Nanobody edits against a halobacterial RelE/ParE toxin

The target is a RelE/ParE family toxin from a type II toxin-antitoxin system of Halobacteria, or possibly one domain of it. The site covers strands near its N-terminus and later in the chain, along with neighbouring helices and loops.

Target sequence: MTEVLLSERARDRLSALEPEVRERIKDALREIDPDRDLSGLSGEDAYKLRVGDYRVIIDWSREDETVYVLTLGHRRNVYDREW

Starting nanobody: EVQLVESGGGVVQPGGSLRLSCAASGFTFRYRVMYWYRQAAGIERELIASITAEGSTYYVDSVKGRFTISRDNSENTMYLQMNSLRAEDTGLYYCARLERNSFDDPNNPSLPYLYWGQGTLVTVSS

A model of the two together, with the target as the first chain:
Amino acid sequence: MTEVLLSERARDRLSALEPEVRERIKDALREIDPDRDLSGLSGEDAYKLRVGDYRVIIDWSREDETVYVLTLGHRRNVYDREW
Amino acid sequence: EVQLVESGGGVVQPGGSLRLSCAASGFTFRYRVMYWYRQAAGIERELIASITAEGSTYYVDSVKGRFTISRDNSENTMYLQMNSLRAEDTGLYYCARLERNSFDDPNNPSLPYLYWGQGTLVTVSS
Repeated sequence: MTEVLLSERARDRLSALEPEVRERIKDALREIDPDRDLSGLSGEDAYKLRVGDYRVIIDWSREDETVYVLTLGHRRNVYDREW
Repeated sequence: EVQLVESGGGVVQPGGSLRLSCAASGFTFRYRVMYWYRQAAGIERELIASITAEGSTYYVDSVKGRFTISRDNSENTMYLQMNSLRAEDTGLYYCARLERNSFDDPNNPSLPYLYWGQGTLVTVSS
């Protein structure tokens, strides 16, 4: 079973979302299948999970079966690389 | 499996300094918030400092300005630099990792799963 951990930034951003969006993202993370759900980011060691209009940026450890959420945000903010 | 090994304790005079280390293995260290606790005789363990995966730090008031927590993710090691030591800093110092994690449901009992090291003794003799 995959363990999901949130960075400080990810936790803050998640808590600032509307309740319905927040729960949808939490559900997607609870049901995550990293091999199916994650796509690599071009030129990066990070991964992306898509949840509606939102993107969840992830550092993933296959060996620990652990997903580390680096940040998340609306897809319109994908160019904001302040994480 | 999960192992945390503290070192660097010893006997020091008031006003002195010590540097503690916590070597971690059995998990992906760079993802975890790490903690230092201490325990004086006859008292329950108390949190003294923490450091997030991102490097953000917290200190209780009694050590703020005197102690510095740091981590080296490439060496899977956390440190506690202790300066201006006082007799009341005497105790057994533990590093700790929470079993779970910032993706908590308020009803999730993750906090009861703290992993602890064996501790390293600091004695400040006056």

Numbering runs sequentially along each chain, with no antibody scheme applied. Every structure and binding effect here is computed rather than measured.

At the start, CDR1 meets target E3, L5 and the region from D59 to Y68. CDR2 sits by target S7, E8 and Y68, while CDR3 reaches the target's V4 to L6 strand and helical residues K26, L29 and R30. Each mutant is made from, and compared with, the best design so far, called the incumbent.

1. The edit is Y31→K in CDR1, where the tyrosine hydrogen-bonds to target D59 and lies against D59, S61, T66 and Y68. The mutant scores below the starting design and is dropped. It cannot be placed reliably on the target, so its contacts are unknown. A flexible lysine is probably a poor substitute for a broad ring, even with an acid nearby.

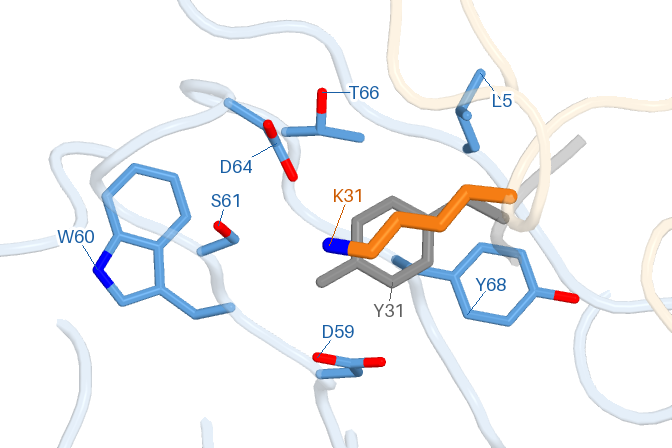
Y31→K near target D59, S61, T66 and Y68, with the old side chain gray, the new one orange and target residues blue. Each close-up shows one of several predicted models, with close polar atoms joined by dashes; some don't hold up in repeat predictions, and the text doesn't count them.

2. S102→Q lengthens a CDR3 residue that has no consistent contact with the target. Predicted binding is about unchanged, and serine stays. The glutamine does reach target L5 and L6, but the contact may only repay the cost of ordering a long polar side chain.

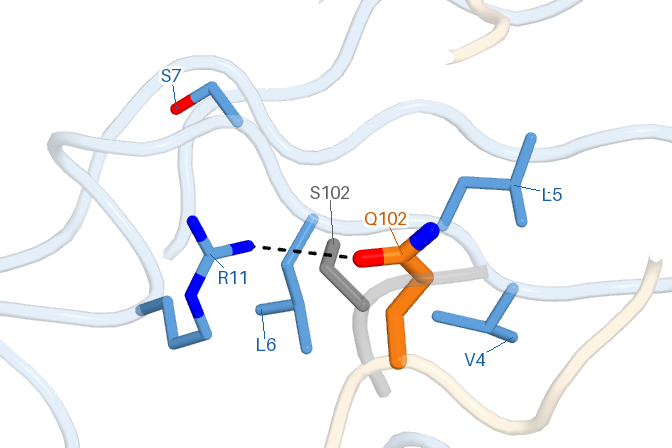
S102→Q beside target V4, L5, L6, S7 and R11.

3. E99→D shortens a CDR3 acid that just grazes target E3. The mutant scores level with the incumbent and is not kept. Aspartate has no lasting contact, while binder P106 now rests on target R11. Keeping the same charge at the edge of the interface seems to matter little.

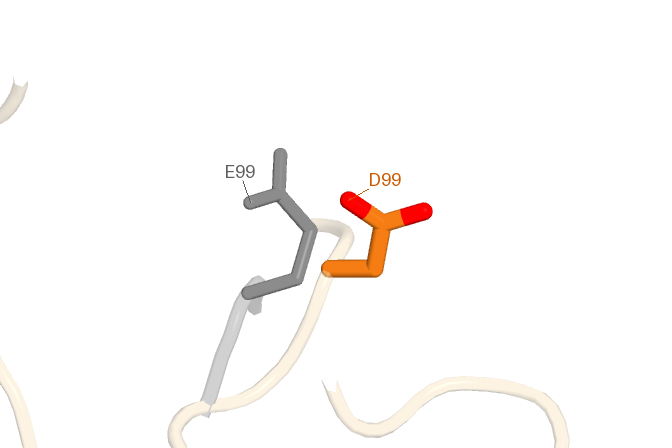
E99→D, with no target residue near enough to draw.

4. Y113→D replaces a CDR3 tyrosine that makes no regular target contact. This is predicted to stabilize the complex, and the mutant becomes the incumbent. The aspartate does not engage the target either, although binder Y31 picks up target L5. The contacts do not really explain the gain, which could be an indirect effect on loop shape.

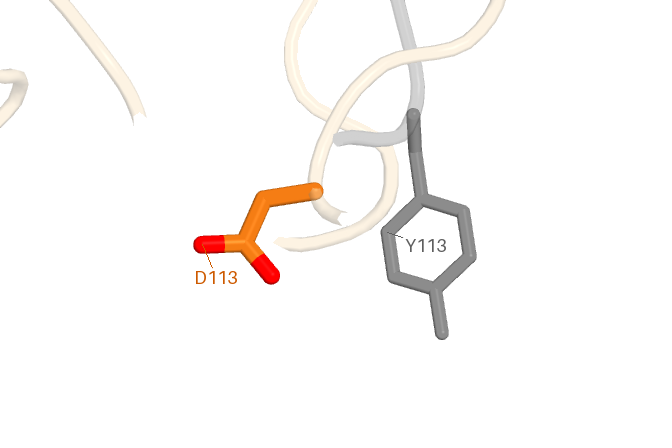
Y113→D, with no target residue within drawing range.

5. Y31→W enlarges the CDR1 ring that touches target L5, D59, S61, T66 and Y68 and hydrogen-bonds to D59. The edit is predicted to strengthen binding and is carried forward. Tryptophan gives up that hydrogen bond and the L5 contact, keeps the remaining packing and adds target W60. Broad aromatic coverage of these strands appears to be worth more than the tyrosine hydroxyl.

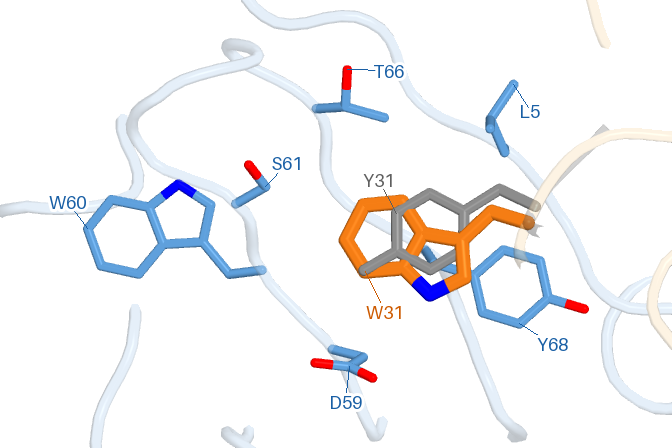
Y31→W against target L5, D59, W60, S61, T66 and Y68.

6. In CDR2, S56→D changes a serine that hydrogen-bonds to target E8. It is expected to hurt, so the incumbent stands. The aspartate still touches E8, but a hydrogen-bond donor has become a negative charge next to another negative charge. Repulsion and the lost bond are the likely costs.

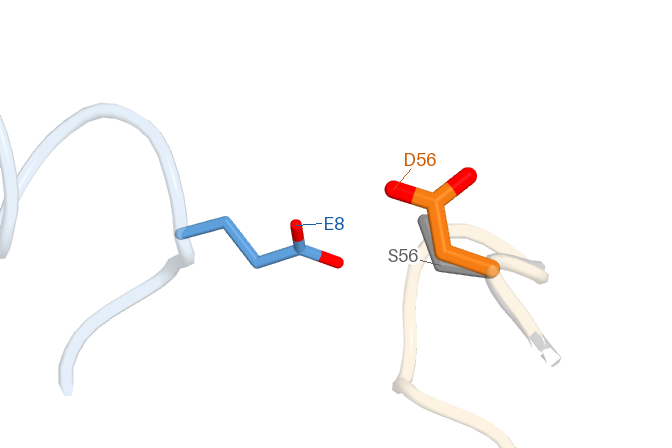
S56→D next to target E8.

7. This mutant combines E54→L and S56→E in CDR2 with R100→K in CDR3. Binder E54 lies against target S7 and E8, close to the latter's like charge, and hydrogen-bonds to the E8 backbone and Y68. Binder S56 bonds to target E8, and R100 leans on target E3. The combination scores far below the incumbent and is discarded, with no dependable bound model. Removing CDR2's hydrogen-bonding partners while putting an acid at 56 is a plausible cause, but the edits' shares are unresolved.

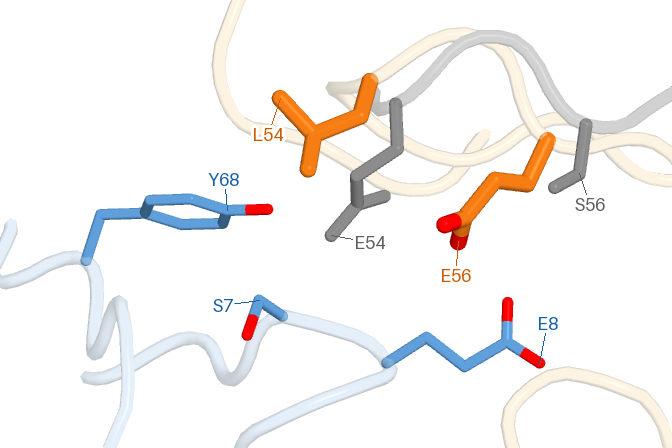
E54→L and S56→E by target S7, E8 and Y68.

8. T28→R and W31→S in CDR1 come with N101→H in CDR3. The threonine hydrogen-bonds to target D64 through both side chain and backbone, and the tryptophan covers the patch around target S61. The asparagine touches target L5 and bonds to E3 through its own backbone. Together the edits are predicted to destabilize the complex greatly, and none is kept. The binding geometry is uncertain. Losing the ring is a reasonable suspect given mutant 1, though the other edits may contribute.

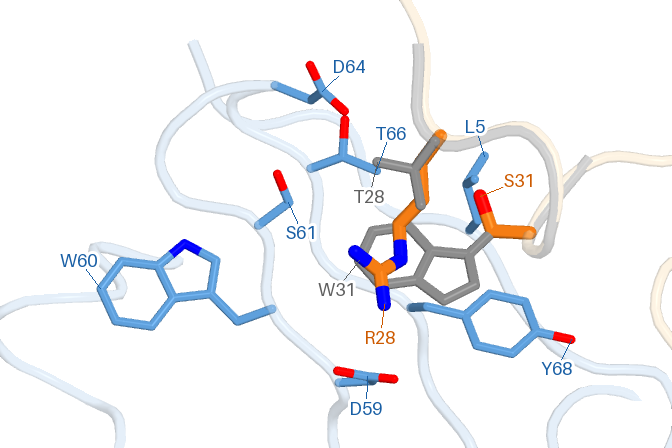
W31→S and T28→R laid onto the earlier pose, near target D59, W60, S61, D64, T66 and Y68.

9. R100→K now appears alone, replacing the arginine that rests against target E3. The prediction hardly moves, and arginine remains. Lysine only brushes E3. Binder N101 trades its target E3 bond and L5 contact for packing against V4, which binder F103 no longer touches. The retained positive charge may make this tolerable, and the result points toward the CDR2 edits as the trouble in mutant 7.

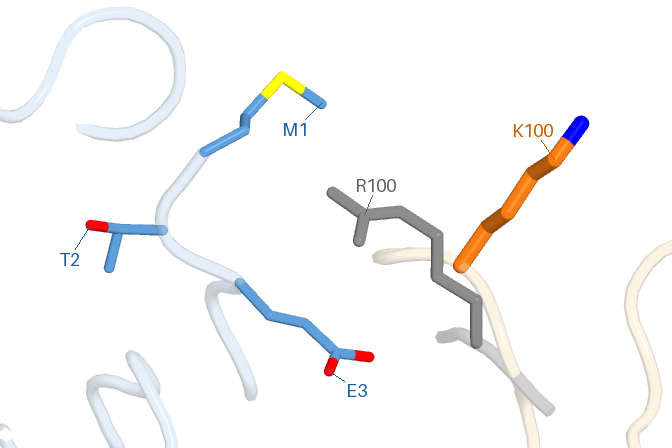
R100→K alongside target M1, T2 and E3.

10. T28→R, R30→Q, R32→E and E54→R change charges across CDR1 and CDR2. In the incumbent, T28 bonds to target D64, R30 forms a salt bridge with target D59, and R32 forms one with target E3 while touching L5. Binder E54 bonds to target Y68 and the E8 backbone. The set is predicted to weaken binding sharply and is rejected. No trustworthy pose emerges. Removing the salt-bridging arginines and facing target E3 with an acid probably costs a lot, but no single edit can be blamed.

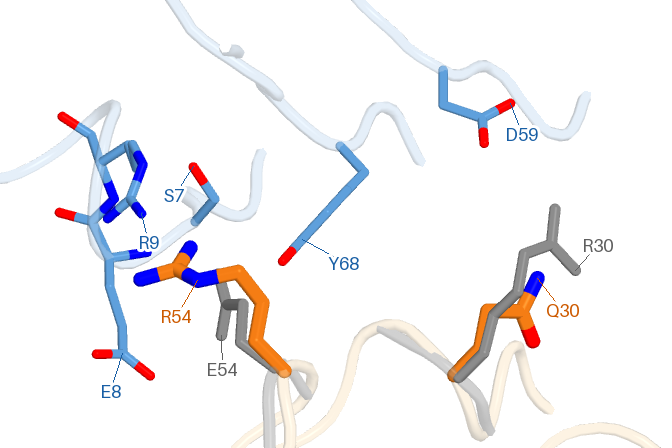
E54→R and R30→Q superimposed on the earlier pose, with target S7, E8, R9, D59 and Y68.

11. R100→L puts a hydrophobic residue in place of the arginine against target E3. The mutant scores below the incumbent, which is retained. Leucine's backbone bonds to E3, and binder S102 gains hydrogen bonds with target V4 and R11 plus contact with L5. Binder N101 loses its hold on target E3 and L5. Since that loss also occurs with lysine, the missing positive charge near E3 is the likelier explanation.

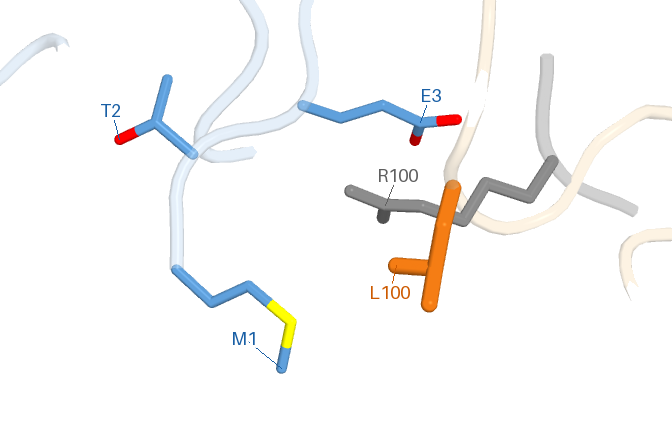
R100→L alongside target M1, T2 and E3.

12. T52→N in CDR2 joins L98→A, E99→V and P106→Q in CDR3. The threonine touches and hydrogen-bonds to target E8, the glutamate skims target E3, and the leucine and proline have no persistent contact. This group is expected to help, and all four edits enter the incumbent. Binder N52 keeps a bond to target E8, A98 stays off the interface and V99 still skims target E3. Binder Q106 settles on target L5 and bonds to the L6 backbone. That bond, or less negative charge near E3, could explain the gain, but neither is isolated.

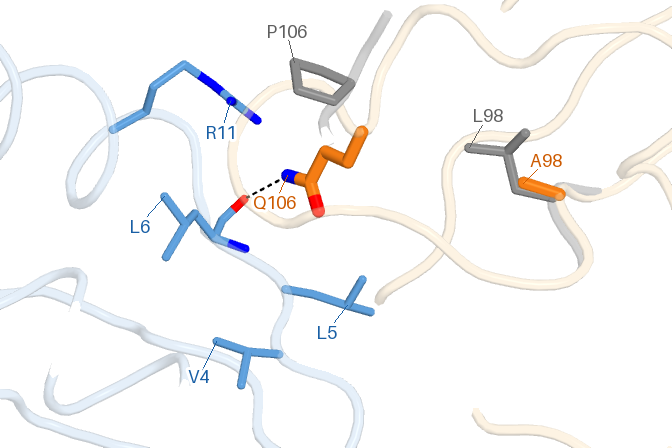
P106→Q and L98→A with target V4, L5, L6 and R11, the old binder laid onto the new pose.

13. W31→R, A53→M, E54→I and F103→W span all three CDRs. Binder W31 covers its strand patch, A53 lightly meets target Y68, and E54 bonds to target Y68 and the E8 backbone. Binder F103 nestles among target V4, L6, K26, L29 and R30. A large loss of binding is predicted, so the incumbent is unchanged. The model offers no reliable placement. Loss of the ring at 31, lost bonds at 54 and crowding at 53 or 103 are all possible causes.

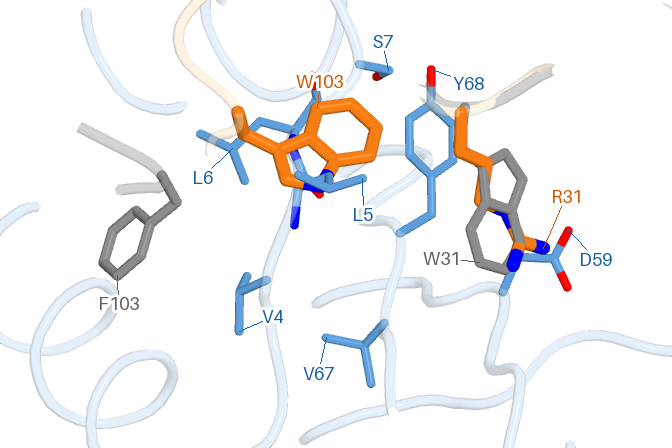
F103→W and W31→R laid onto the earlier pose, near target V4, L5, L6, D59 and Y68.

14. R32→S trims the CDR1 arginine that pairs with target E3 and lies against L5. On its own, this edit is predicted to destabilize the complex severely, and it is dropped. There is no convincing pose to inspect. Serine has neither the charge for the salt bridge nor the length for the packing, which suggests that arginine anchors this part of the interface.

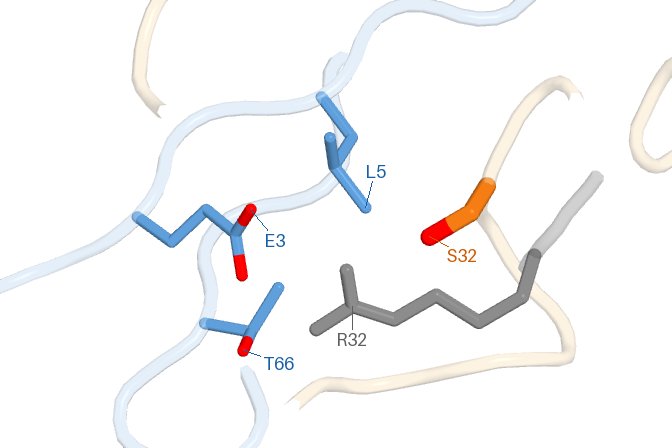
R32→S near target E3, L5 and T66.

15. S102→T, S110→P and P112→S alter CDR3 residues with no stable target contacts. The mutant roughly ties with the incumbent and is not adopted. Binder T102 only just reaches target R11, and the other two remain unengaged, which fits the lack of effect.

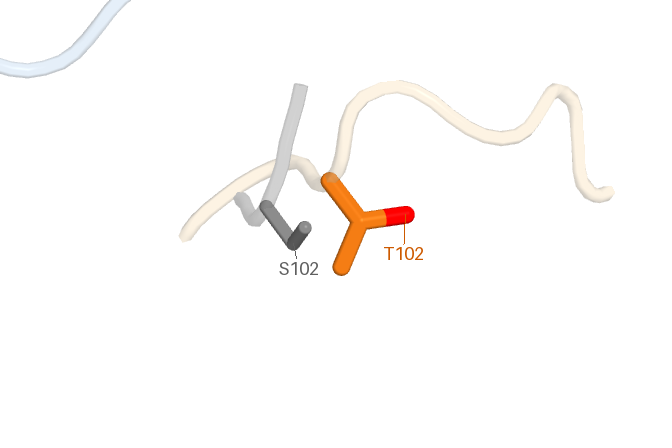
S102→T, with no target residue close enough to show.

16. S102→T returns with D104→G and N107→E, all in CDR3. The serine has no settled contact, the aspartate forms salt bridges with target K26 and R30, and the asparagine grazes target R11. The mutant scores above the incumbent and replaces it. Binder T102 now touches target V4 and bonds to its backbone, while binder F103 adds a backbone-to-backbone bond with V4. The glycine just brushes target L6 and R11, and the glutamate is unengaged. The salt bridges are gone, as are the bonds from binder N52 to target E8 and from Q106 to target L6. Glycine may let the loop fit more closely along the strand. T102 brings no gain in mutant 15, so its surroundings seem to matter.

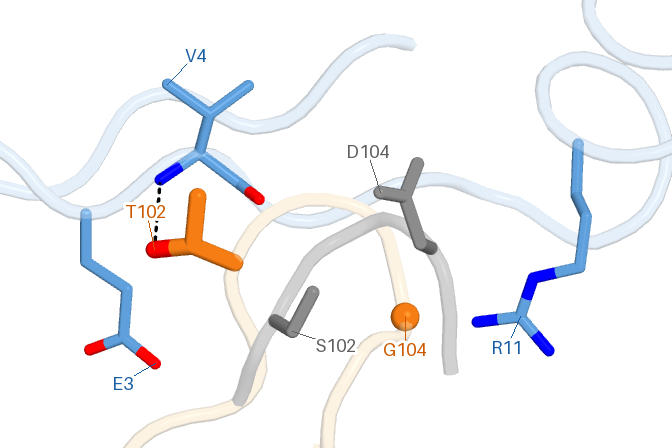
D104→G and S102→T with target E3, V4 and R11, the old binder laid onto the new pose.

Mutant 16 is the best design overall, carrying Y31→W, T52→N, L98→A, E99→V, S102→T, D104→G, P106→Q, N107→E and Y113→D. It scores far above the start, and its predicted interface is moderately confident.

Final nanobody: EVQLVESGGGVVQPGGSLRLSCAASGFTFRWRVMYWYRQAAGIERELIASINAEGSTYYVDSVKGRFTISRDNSENTMYLQMNSLRAEDTGLYYCARAVRNTFGDQENPSLPDLYWGQGTLVTVSS

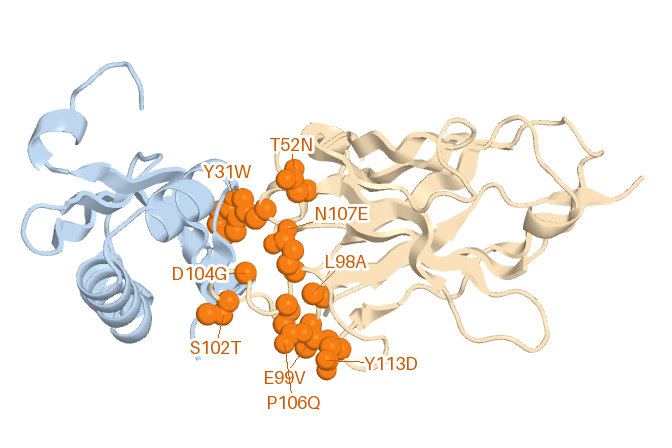
The whole final complex, with the target pale blue, the binder pale orange and side chains that differ from the start as orange spheres.

For this target, the predictions favor a large aromatic at binder position 31, preferably tryptophan, over target D59, W60, S61, T66 and Y68. They also favor arginine at 32 and a positive side chain at 100, both by target E3, and a small neutral hydrogen-bond donor at 56 for target E8. Single edits support each of these preferences.

Other features are supported only by contacts and grouped edits. Binder T28 bonds to target D64, R30 pairs with target D59, and E54 bonds to target Y68 and the E8 backbone despite the nearby like charge. Binder F103 packs between the target's first strand and a helix, and the favored CDR3, with T102 and G104, hydrogen-bonds to the backbone of target V4.

The predictions argue against losing the ring at 31, shortening R32 to serine, putting an acid at 56 or leucine at 100, and replacing several of the CDR1 and CDR2 contact residues at once.